# Editing an antibody Fv against an mRNA interferase

Target, an mRNA interferase from Actinomycetes: MTRIRTGEVWLALLDPVVGHEQGGRRPVVVVSADGLHSLPIDMAIVVPLTGQDRGLVTQPRITGPATGLRKPSFARPEDTRAIDTARLERHLGTVDDTTLTAIRKVLRYFLDL

Starting antibody Fv: VH: QVQLQQSGPELVRPGASVKMSCKASGYTFTDDSMHWVKQRPGQALEWIGMILPYMGRVTLNQKFRGKATLNVDKSSNTAYMQLSSLTSEDSAVYYCARDDGGAFYWGQGTTLTVSS VL: DIQMTQSPASLSASVGETVTITCRASENIDDSVTWYQQKQGKSPQLLVYNADLLEEGVPSRFSGSGSGTQFSLKINSLQPEDFGGYFCQHLYSAPLTFGGGTKLEVK

This is the structural model for those sequences.
């Protein structure tokens, strides 16, 4: 596995899930710091994406010229999770700094940081 | 250009095993999952399973556990499927398919005939 | 497991007609559906991915639609080369499953 970096977009296998957790094979944004990725624990912290535009300020639109996304996509920071990197199937691209900043702002709010 | 070249037709006896190959070219072999699919006349296609070539991780359809074994050789960009304990129910066309995350791109198929 | 129910199983039509083939998923699969054409004795060929995105090189008379559990493939103004088999597939979760297929025959 190529080393994973913050801000990358990957296709991930999110099943099994329970309840309102977003499942299936879908894009995610890596939000964990590269310091985590350098540890020999094979983990990443990711935010799943959805194609549904709910108009929520807590679900930022993904932007950038090199994301690899085929349709408009929105982050779901409320569904942030730690995953084993074996769940990462394919590297798709990278979000821009505006997108990463927007996602981090929502995460700070949700986590009272 | 993406190409998947599968091994030639097989005629085997019941109880035997067979190993099929799928040689990939035109993309980075370790980037995409490789899938195997069974097609019998008059039946829906059946997904057998997939392998992620970089790590060798396999996910099988429960229906094919104990029947199919998936492997890759990264040095030759080749995926393999072995079918064991063959019966007439295993007679089919078997496809490999590259999955780019949105769709399958299929090899030409390998015809397996299991005859008594 | 997610099941894909495809209809009709067979369809007769004339050149120039418009036809629609449907697939219904037993659970929400978002837009994780592909459509393939398969001619007798040949491997499947991709037509539409992500429910409504047309593969490069596929004629614009083909179109896909749907999301969630209901999906359709539409072929406008049928051409002689369009007769053959068609099927859908979901790519949402393992196991990946296929519709039962539609045989499109010339009337």
């Amino acid at each position: 596995m190529t080393r994973i970096r913050t801000g990358e977009v990957w296709l991930a296998l999110l099943d099994p899930v329970v309840g309102h957790e977003q499942g299936g094979r879908r894009p995610v944004v890596v939000v964990s710091a590269d310091g985590l990725h350098s540890l020999p624990i094979d983990m990443a912290i990711v935010v799943p994406l959805t194609g549904q535009d709910r108009g929520l300020v807590t679900q930022p639109r993904i932007t950038g010229p090199a994301t690899g996304l085929r349709k408009p996509s929105f982050a779901r920071p409320e569904d942030t999770r730690a995953i084993d990197t074996a769940r990462l199937e394919r590297h798709l691209g990278t979000v821009d700094d505006t997108t990463l900043t927007a996602i981090r702002k929502v995460l700070r709010y949700f986590l009272d940081l | 250009q993406v190409q998947l070249q599968q091994s030639g037709p097989e005629l085997v006896r019941p109880g035997a095993s067979v190993k099929m190959s799928c040689k990939a070219s035109g993309y980075t072999f370790t980037d995409d999952s490789m899938h195997w699919v069974k097609q019998r006349p008059g039946q829906a296609l059946e997904w057998i399973g997939m392998i992620l070539p970089y790590m060798g991780r396999v996910t099988l359809n429960q229906k094919f556990r104990g029947k199919a074994t998936l492997n890759v050789d990264k040095s030759s960009n080749t995926a393999y499927m072995q079918l064991s304990s063959l019966t007439s129910e295993d007679s089919a066309v078997y496809y490999c398919a590259r999955d780019d995350g949105g769709a399958f791109y299929w090899g030409q198929g390998t015809t397996l005939t299991v005859s008594s | 497991d997610i099941q894909m129910t495809q209809s009709p199983a067979s369809l007769s039509a004339s050149v120039g007609e418009t036809v629609t083939i449907t697939c219904r998923a037993s659970e929400n699969i978002d837009d994780s559906v592909t459509w393939y054409q398969q001619k007798q004795g040949k491997s499947p060929q991709l037509l539409v991915y992500n429910a409504d995105l047309l593969e490069e090189g596929v004629p614009s008379r083909f179109s896909g639609s749907g999301s969630g559990t209901q999906f359709s493939l539409k072929i406008n103004s049928l051409q002689p080369e369009d007769f053959g088999g068609y099927f859908c597939q979901h790519l949402y979760s393992a196991p990946l499953t296929f519709g039962g297929g539609t045989k499109l025959e010339v009337k």

The site spans strand residues Leu11, Arg25, Arg26, Pro27, Glu89, Arg90 and Leu92, loops at Gln22–Gly24 and Gly68–Lys71, and helical Ala86. It is rich in positive charge, and the starting Fv meets Arg25, Arg26, Arg70, Lys71 and Arg90 with aspartates.

All structures and outcomes here are computed, and none has been confirmed by experiment. Each variant is compared with the template, the best design so far, which changes only when a variant beats it. Numbering is sequential along each chain. Antibody residues are marked heavy-chain or light-chain, and their contact partners belong to the target.

## 1. Light-chain D30E

Light-chain Asp30, in CDR-L1, forms a salt bridge with the target's Arg26. What happens when its side chain grows by one carbon?

Prediction: The variant is about as likely to bind as the template, by the model. Glu30 makes the same salt bridge, so either length appears to reach Arg26. The template stays.

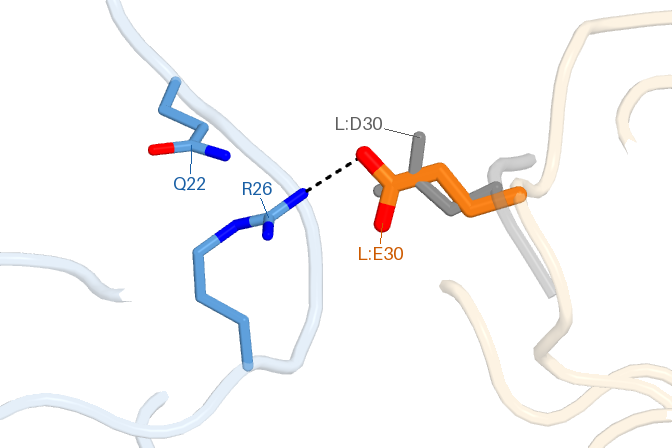
Light-chain D30E beside target Gln22 and Arg26, with the old side chain gray, the new one orange and target residues blue. In every panel, a dashed line is a polar contact in that particular model; the text counts only contacts that most of the models share.

## 2. Light-chain D30N

How does asparagine, similar in size but neutral, fare in place of the light-chain Asp30 that pairs with Arg26?

Prediction: This is a far poorer predicted binder, with no reliable docking position. Since aspartate and glutamate both serve here, the negative charge is probably what matters.

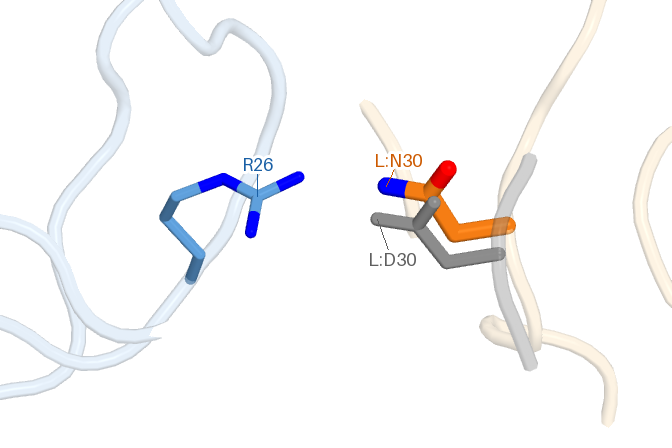
Light-chain D30N with target Arg26.

## 3. Light-chain L91F

Light-chain Leu91, in CDR-L3, contacts Arg25 through a backbone hydrogen bond. What does an aromatic side chain do here?

Prediction: By the model, the variant is much less likely to bind, and its placement on the target is uncertain. A backbone bond needs no particular side chain, so the rigid ring may instead crowd the loop or its neighbors.

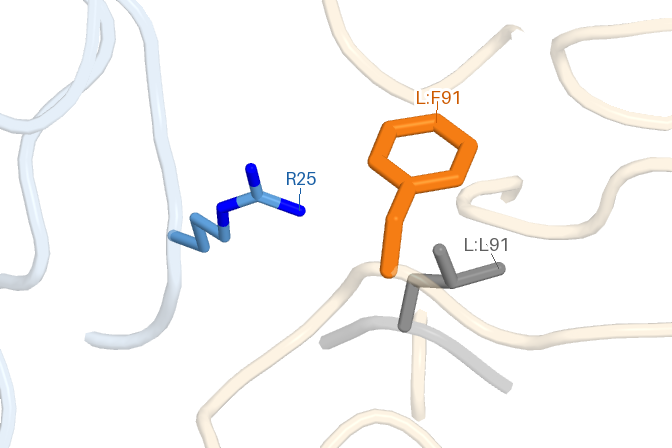
Light-chain L91F with target Arg25.

## 4. Heavy-chain G101Y, light-chain D30E and L91S

Heavy-chain Gly101, in CDR-H3, only grazes Leu11, Arg25 and Arg70. Light-chain Asp30 pairs with Arg26, and Leu91 has its backbone bond to Arg25. What follows from changing all three?

Prediction: The variant is a better predicted binder and becomes the template, with all three edits. Tyr101 lies against Leu11, Arg70 and Leu92 and makes a backbone hydrogen bond to Arg70. Glu30 keeps its salt bridge and adds a hydrogen bond to Thr50, while Ser91 retains the bond to Arg25. Nearby, heavy-chain Asp100 gains a salt bridge with Arg90.

Filling the space beside the target's leucines is a plausible benefit, but the credit cannot be assigned. Only D30E has been tested alone, and it was neutral.

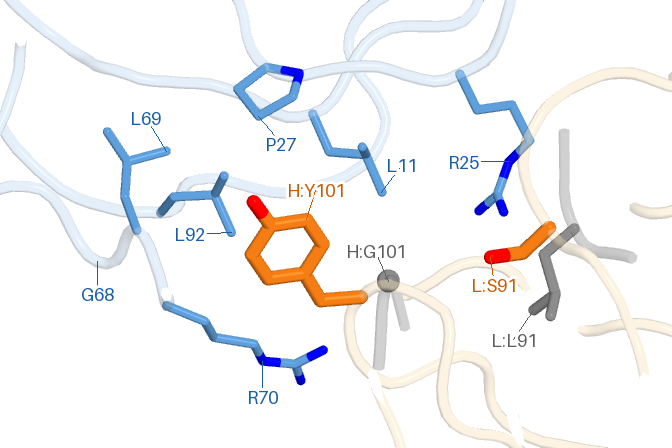
Heavy-chain G101Y and light-chain L91S among target residues including Leu11, Arg25, Arg70 and Leu92.

## 5. Heavy-chain Y101W

Heavy-chain Tyr101 rests on Leu11, Arg70 and Leu92. How does the larger ring system of tryptophan compare?

Prediction: The model finds this variant more likely to bind, and Trp101 enters the template. It keeps the tyrosine's contacts, including the backbone bond to Arg70, and also reaches Pro27 and Leu69. The broad indole probably covers this largely hydrophobic patch more completely.

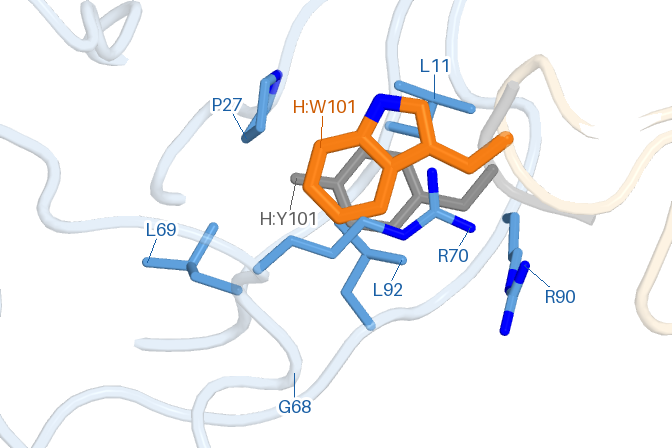
Heavy-chain Y101W among target residues including Leu11, Pro27, Leu69, Arg70 and Leu92.

## 6. Heavy-chain D31Y and Y54L, light-chain Y49E

Heavy-chain Asp31, in CDR-H1, brushes Glu89 and Arg90, and Tyr54, in CDR-H2, sits against Met1. Light-chain Tyr49, a framework residue, rests on Arg70. What is the combined effect of replacing them?

Prediction: Binding becomes far less likely, by the model, and no dependable complex emerges. The variant removes aromatic packing at Met1 and Arg70 and puts a ring in place of an acid near Arg90. Any of these could be responsible. The template is unchanged.

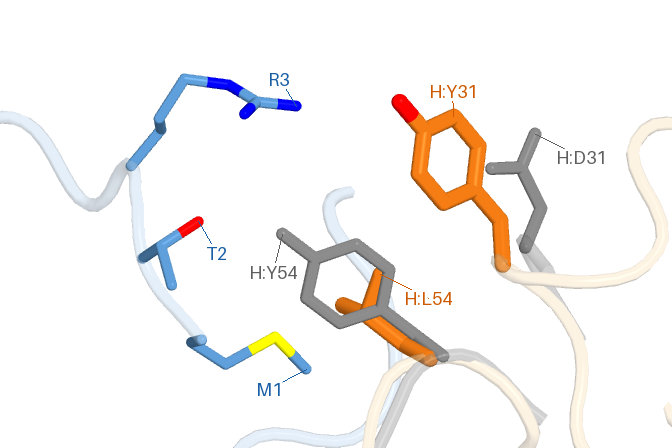
Heavy-chain Y54L and D31Y laid onto the earlier design's pose, with target Met1, Thr2 and Arg3.

## 7. Heavy-chain R57I

Heavy-chain Arg57, in CDR-H2, leans on Ala86. What if branched, uncharged isoleucine takes its place?

Prediction: It is an equally good predicted binder, or nearly so, and the template keeps arginine. Ile57 also rests on Ala86, suggesting that this contact uses the hydrocarbon part of the side chain and needs no charge.

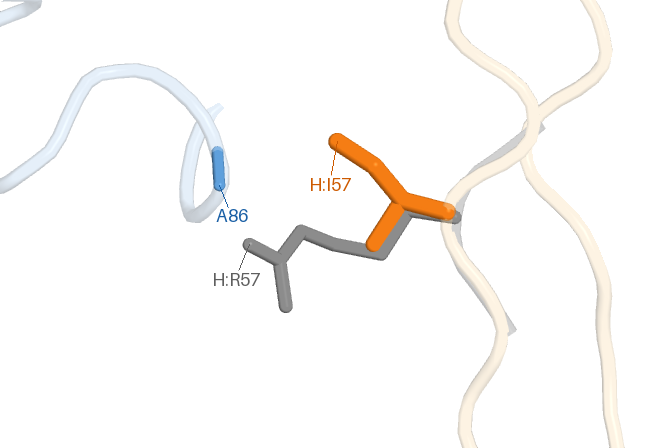
Heavy-chain R57I with target Ala86.

## 8. Light-chain Y49N

Light-chain Tyr49 packs against Arg70. How does a small polar amide do there?

Prediction: The edit gives a poorer predicted binder. Asn49 hardly reaches Arg70. An aromatic ring offers a broad surface for arginine's long chain and flat charged tip, and losing that support likely explains the decline.

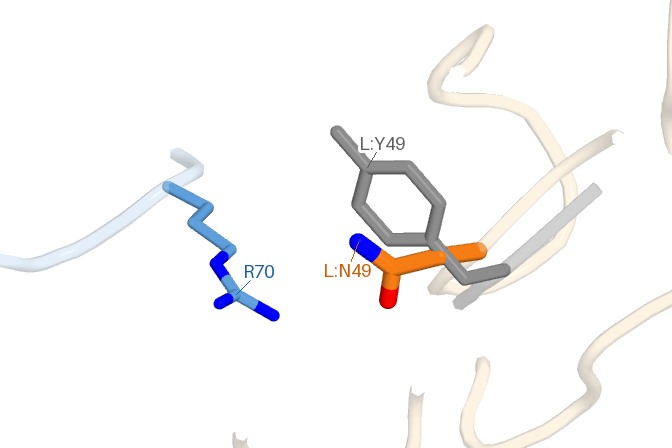
Light-chain Y49N with target Arg70.

## 9. Light-chain Y92R

Light-chain Tyr92, in CDR-L3, lies on Gly24 and hydrogen-bonds to Arg26 and the backbone of Gly23. Its own backbone pairs with that of Arg25. What does arginine do in its place?

Prediction: The variant is far less likely to bind, by the model, which cannot place it with confidence. Removing the ring and bringing positive charge near Arg25 and Arg26 may both contribute.

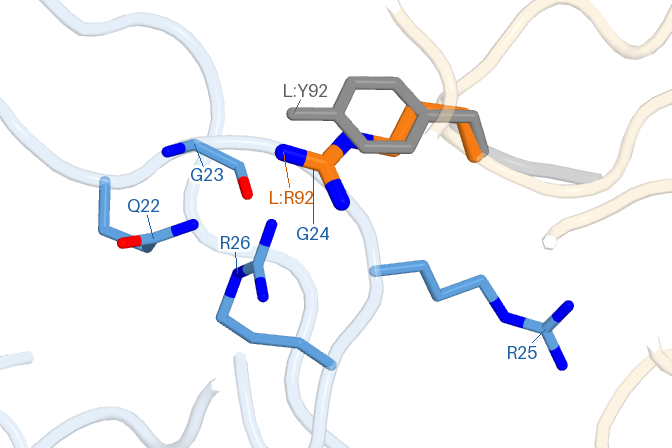
Light-chain Y92R laid onto the earlier design's pose, with target Gln22 through Arg26.

## 10. Light-chain Y92V

The same light-chain Tyr92, touching Gly23 through Arg26, now becomes valine. How does a short, uncharged side chain compare?

Prediction: Valine makes for a poorer predicted binder. Only the backbone pairing with Arg25 survives. With no charge added, the cost probably comes from losing the packing on Gly24, the other hydrogen bonds, or both.

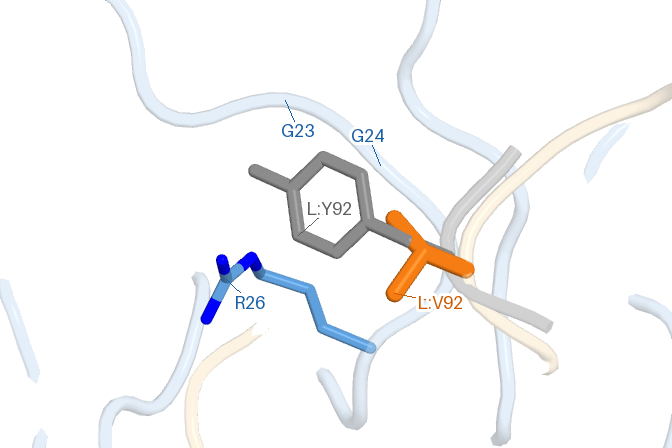
Light-chain Y92V with target Gly23, Gly24 and Arg26.

## 11. Heavy-chain L52F, R57K and D100I

In CDR-H2, heavy-chain Leu52 rests on Glu89 and Arg57 on Ala86. Asp100, in CDR-H3, forms salt bridges with Arg70 and Arg90 and a backbone bond to Arg70. How do these three edits fare together?

Prediction: The model rates the variant less likely to bind, so none is kept. Phe52 still meets Glu89, Lys57 scarcely touches Ala86, and Ile100 retains only the backbone bond. The lost salt bridges are the leading suspect, though D100I is not tested alone.

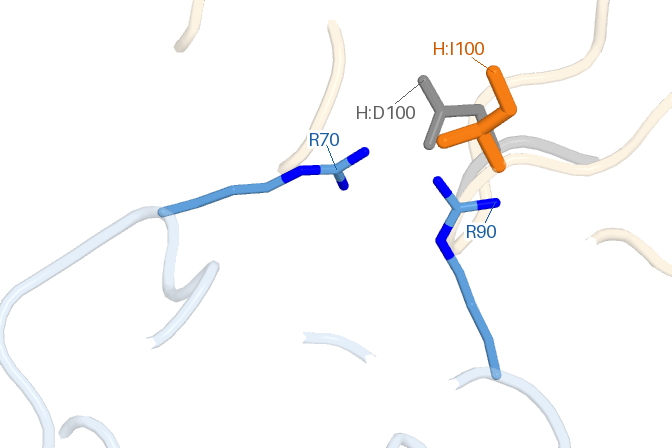
Heavy-chain D100I with target Arg70 and Arg90.

## 12. Light-chain Y92F

Light-chain Tyr92 combines packing on Gly24 with hydrogen bonds to Gly23, Arg25 and Arg26. What happens when only its hydroxyl is removed?

Prediction: The variant is about level with the template as a predicted binder, and tyrosine stays. Phe92 loses the bonds to Gly23 and Arg26 but keeps the Gly24 packing and the backbone pairing with Arg25. Set beside valine, this suggests that the ring matters more than the hydroxyl. Glycine, having no side chain, leaves a flat surface for a ring to cover.

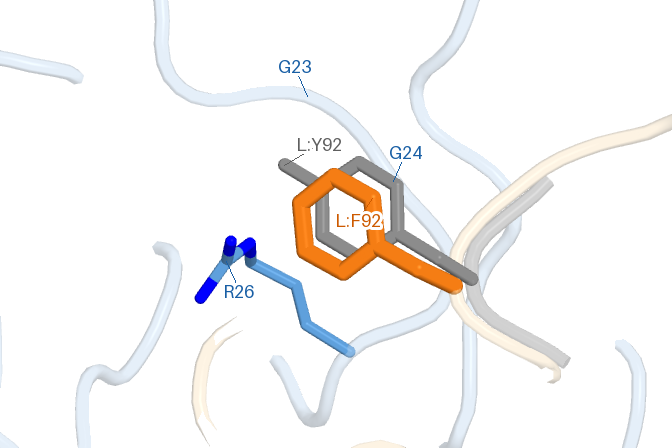
Light-chain Y92F with target Gly23, Gly24 and Arg26.

## 13. Light-chain L96F

Light-chain Leu96, in CDR-L3, has no consistent contact with the target. What does phenylalanine change?

Prediction: This variant is more likely to bind, by the model, and becomes the template. Phe96 makes only glancing contact with Arg25, too little to explain the gain. It may help through packing within the Fv, since this position typically lies where the two chains meet.

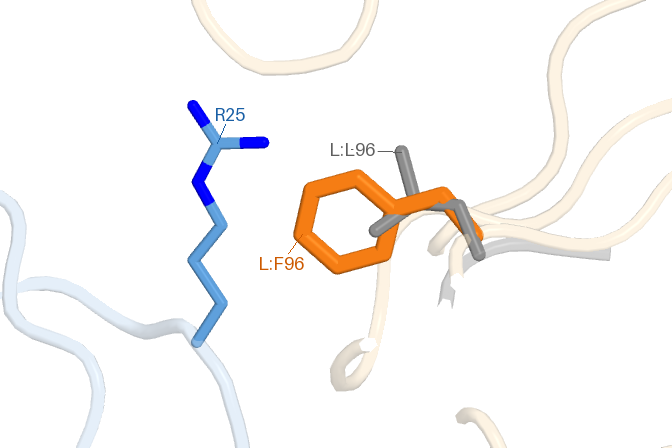
Light-chain L96F with target Arg25.

## 14. Light-chain Y92R with Phe96 present

In the current template, light-chain Tyr92 lies on Gly24 and bonds to the backbones of Gly23 and Arg25. How does arginine fare in this setting?

Prediction: The result is a poorer predicted binder, though this time a complex can be modelled. Arg92 keeps the Gly24 packing and the backbone pairing with Arg25, but loses the Gly23 bond and sits close to Arg26. Phenylalanine also lacked that bond without harm, so repulsion between the arginines is a likelier cause.

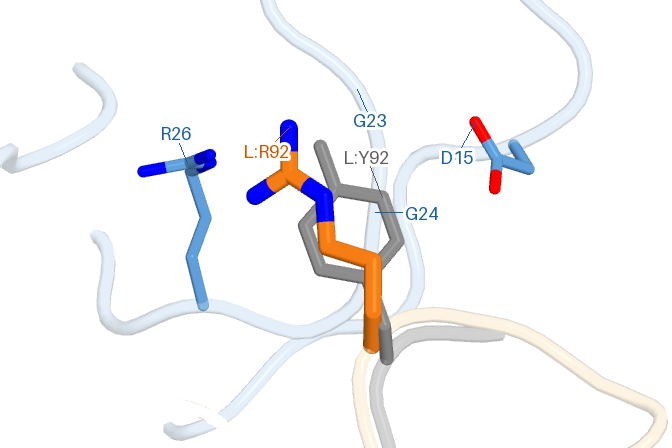
Light-chain Y92R with target Asp15, Gly23, Gly24 and Arg26.

## 15. Light-chain P95V

Light-chain Pro95, in CDR-L3, makes no lasting contact with the target. What comes of exchanging its backbone-constraining ring for valine?

Prediction: The variant is a better predicted binder, and Val95 joins the template. Valine also stays clear of the target, but its neighbors engage Arg25. Light-chain Ser91 regains a backbone hydrogen bond that had lapsed, Ser93 adds one, and Phe96 now packs against the arginine. Meanwhile, heavy-chain Asp99 loses its salt bridge with Arg25. Removing proline plausibly lets CDR-L3 settle more closely around that residue.

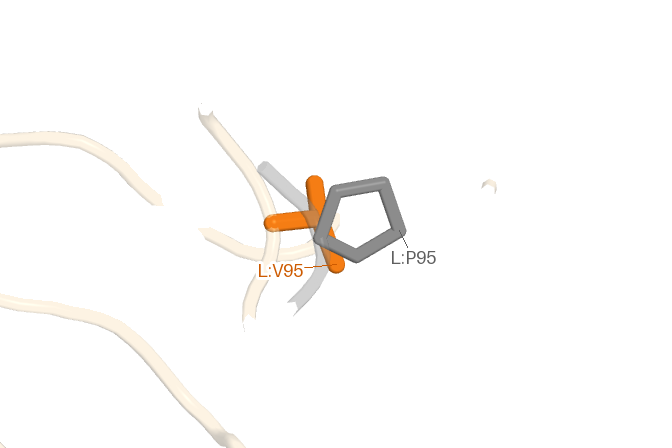
Light-chain P95V, with no target residue close enough to be drawn.

## 16. Heavy-chain D99L

Heavy-chain Asp99, in CDR-H3, now has only a faint contact with Arg90. What is the effect of hydrophobic leucine here?

Prediction: By the model, the variant is much less likely to bind. Leu99 reaches Leu11, but the Fv shifts on the target. Heavy-chain Asp100 loses its salt bridge with Arg70, and both Asp100 and Trp101 lose their backbone bonds to it. Light-chain Tyr49 gains a hydrogen bond to Arg70, evidently not enough to compensate. Asp99 may help hold CDR-H3 in shape or offset the site's positive charge.

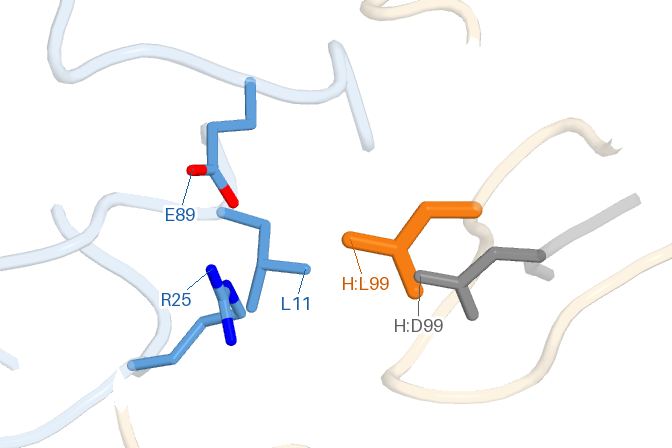
Heavy-chain D99L with target Leu11, Arg25 and Glu89.

## 17. Heavy-chain M55N and W101Y, light-chain F96P

Heavy-chain Met55, in CDR-H2, has no regular target contact, while Trp101 covers Leu11, Pro27, Leu69, Arg70 and Leu92. Light-chain Phe96 rests on Arg25. What results from replacing all three?

Prediction: This combination is a poorer predicted binder, and the template stands. Asn55 stays out of contact, Tyr101 misses Pro27 and Leu69, and Pro96 no longer meets Arg25. The decline agrees with the earlier advantage of tryptophan over tyrosine, but the other edits may share the blame.

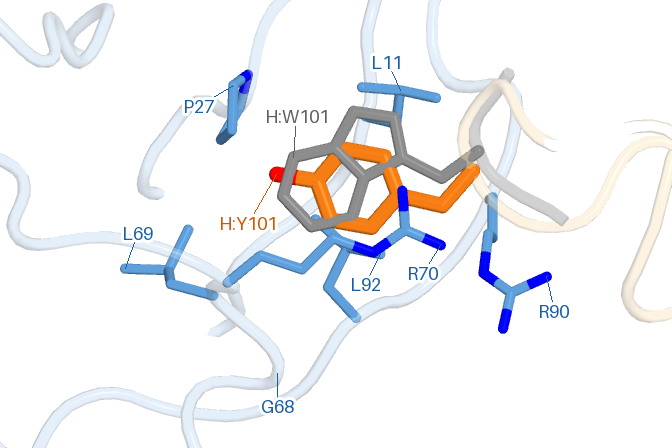
Heavy-chain W101Y among target residues including Leu11, Pro27, Leu69, Arg70 and Leu92.

## The resulting design

The best design is variant 15, which carries heavy-chain G101W and light-chain D30E, L91S, P95V and L96F. It is a far better predicted binder than the starting Fv, and its interface is modelled with confidence.

Final sequence: VH: QVQLQQSGPELVRPGASVKMSCKASGYTFTDDSMHWVKQRPGQALEWIGMILPYMGRVTLNQKFRGKATLNVDKSSNTAYMQLSSLTSEDSAVYYCARDDWGAFYWGQGTTLTVSS VL: DIQMTQSPASLSASVGETVTITCRASENIEDSVTWYQQKQGKSPQLLVYNADLLEEGVPSRFSGSGSGTQFSLKINSLQPEDFGGYFCQHSYSAVFTFGGGTKLEVK

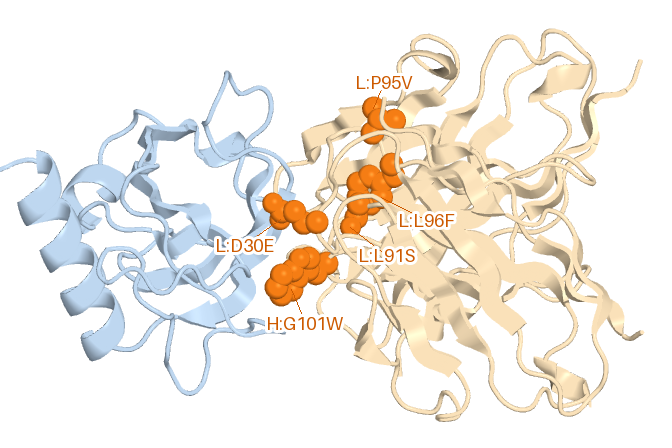
The whole final complex, with the target pale blue, the binder pale orange and side chains that differ from the start as orange spheres.

## What this target wants from a binder

The predictions favor acidic side chains facing the target's positive charges. Light-chain position 30 needs aspartate or glutamate for Arg26, and heavy-chain Asp100 bridges Arg70 and Arg90. Heavy-chain Asp32 also pairs with Arg90, and light-chain Asp31 and Asp52 with Lys71, though these three are untested by edits.

They also favor well-placed rings: tryptophan at heavy-chain 101 over the patch around Leu11 and Leu92, tyrosine at light-chain 49 against Arg70, and tyrosine or phenylalanine at light-chain 92 over Gly24. Around Arg25, the preferred CDR-L3 supplies backbone hydrogen bonds from positions 91 to 93, with valine at 95 and phenylalanine at 96. Heavy-chain 57 accepts either arginine or isoleucine.

The predictions argue against neutralizing light-chain 30, putting phenylalanine at light-chain 91, shrinking the rings at light-chain 49 or 92, and placing positive charge beside Arg26. They also favor keeping heavy-chain Asp99 over leucine, even though it makes little direct contact with the target.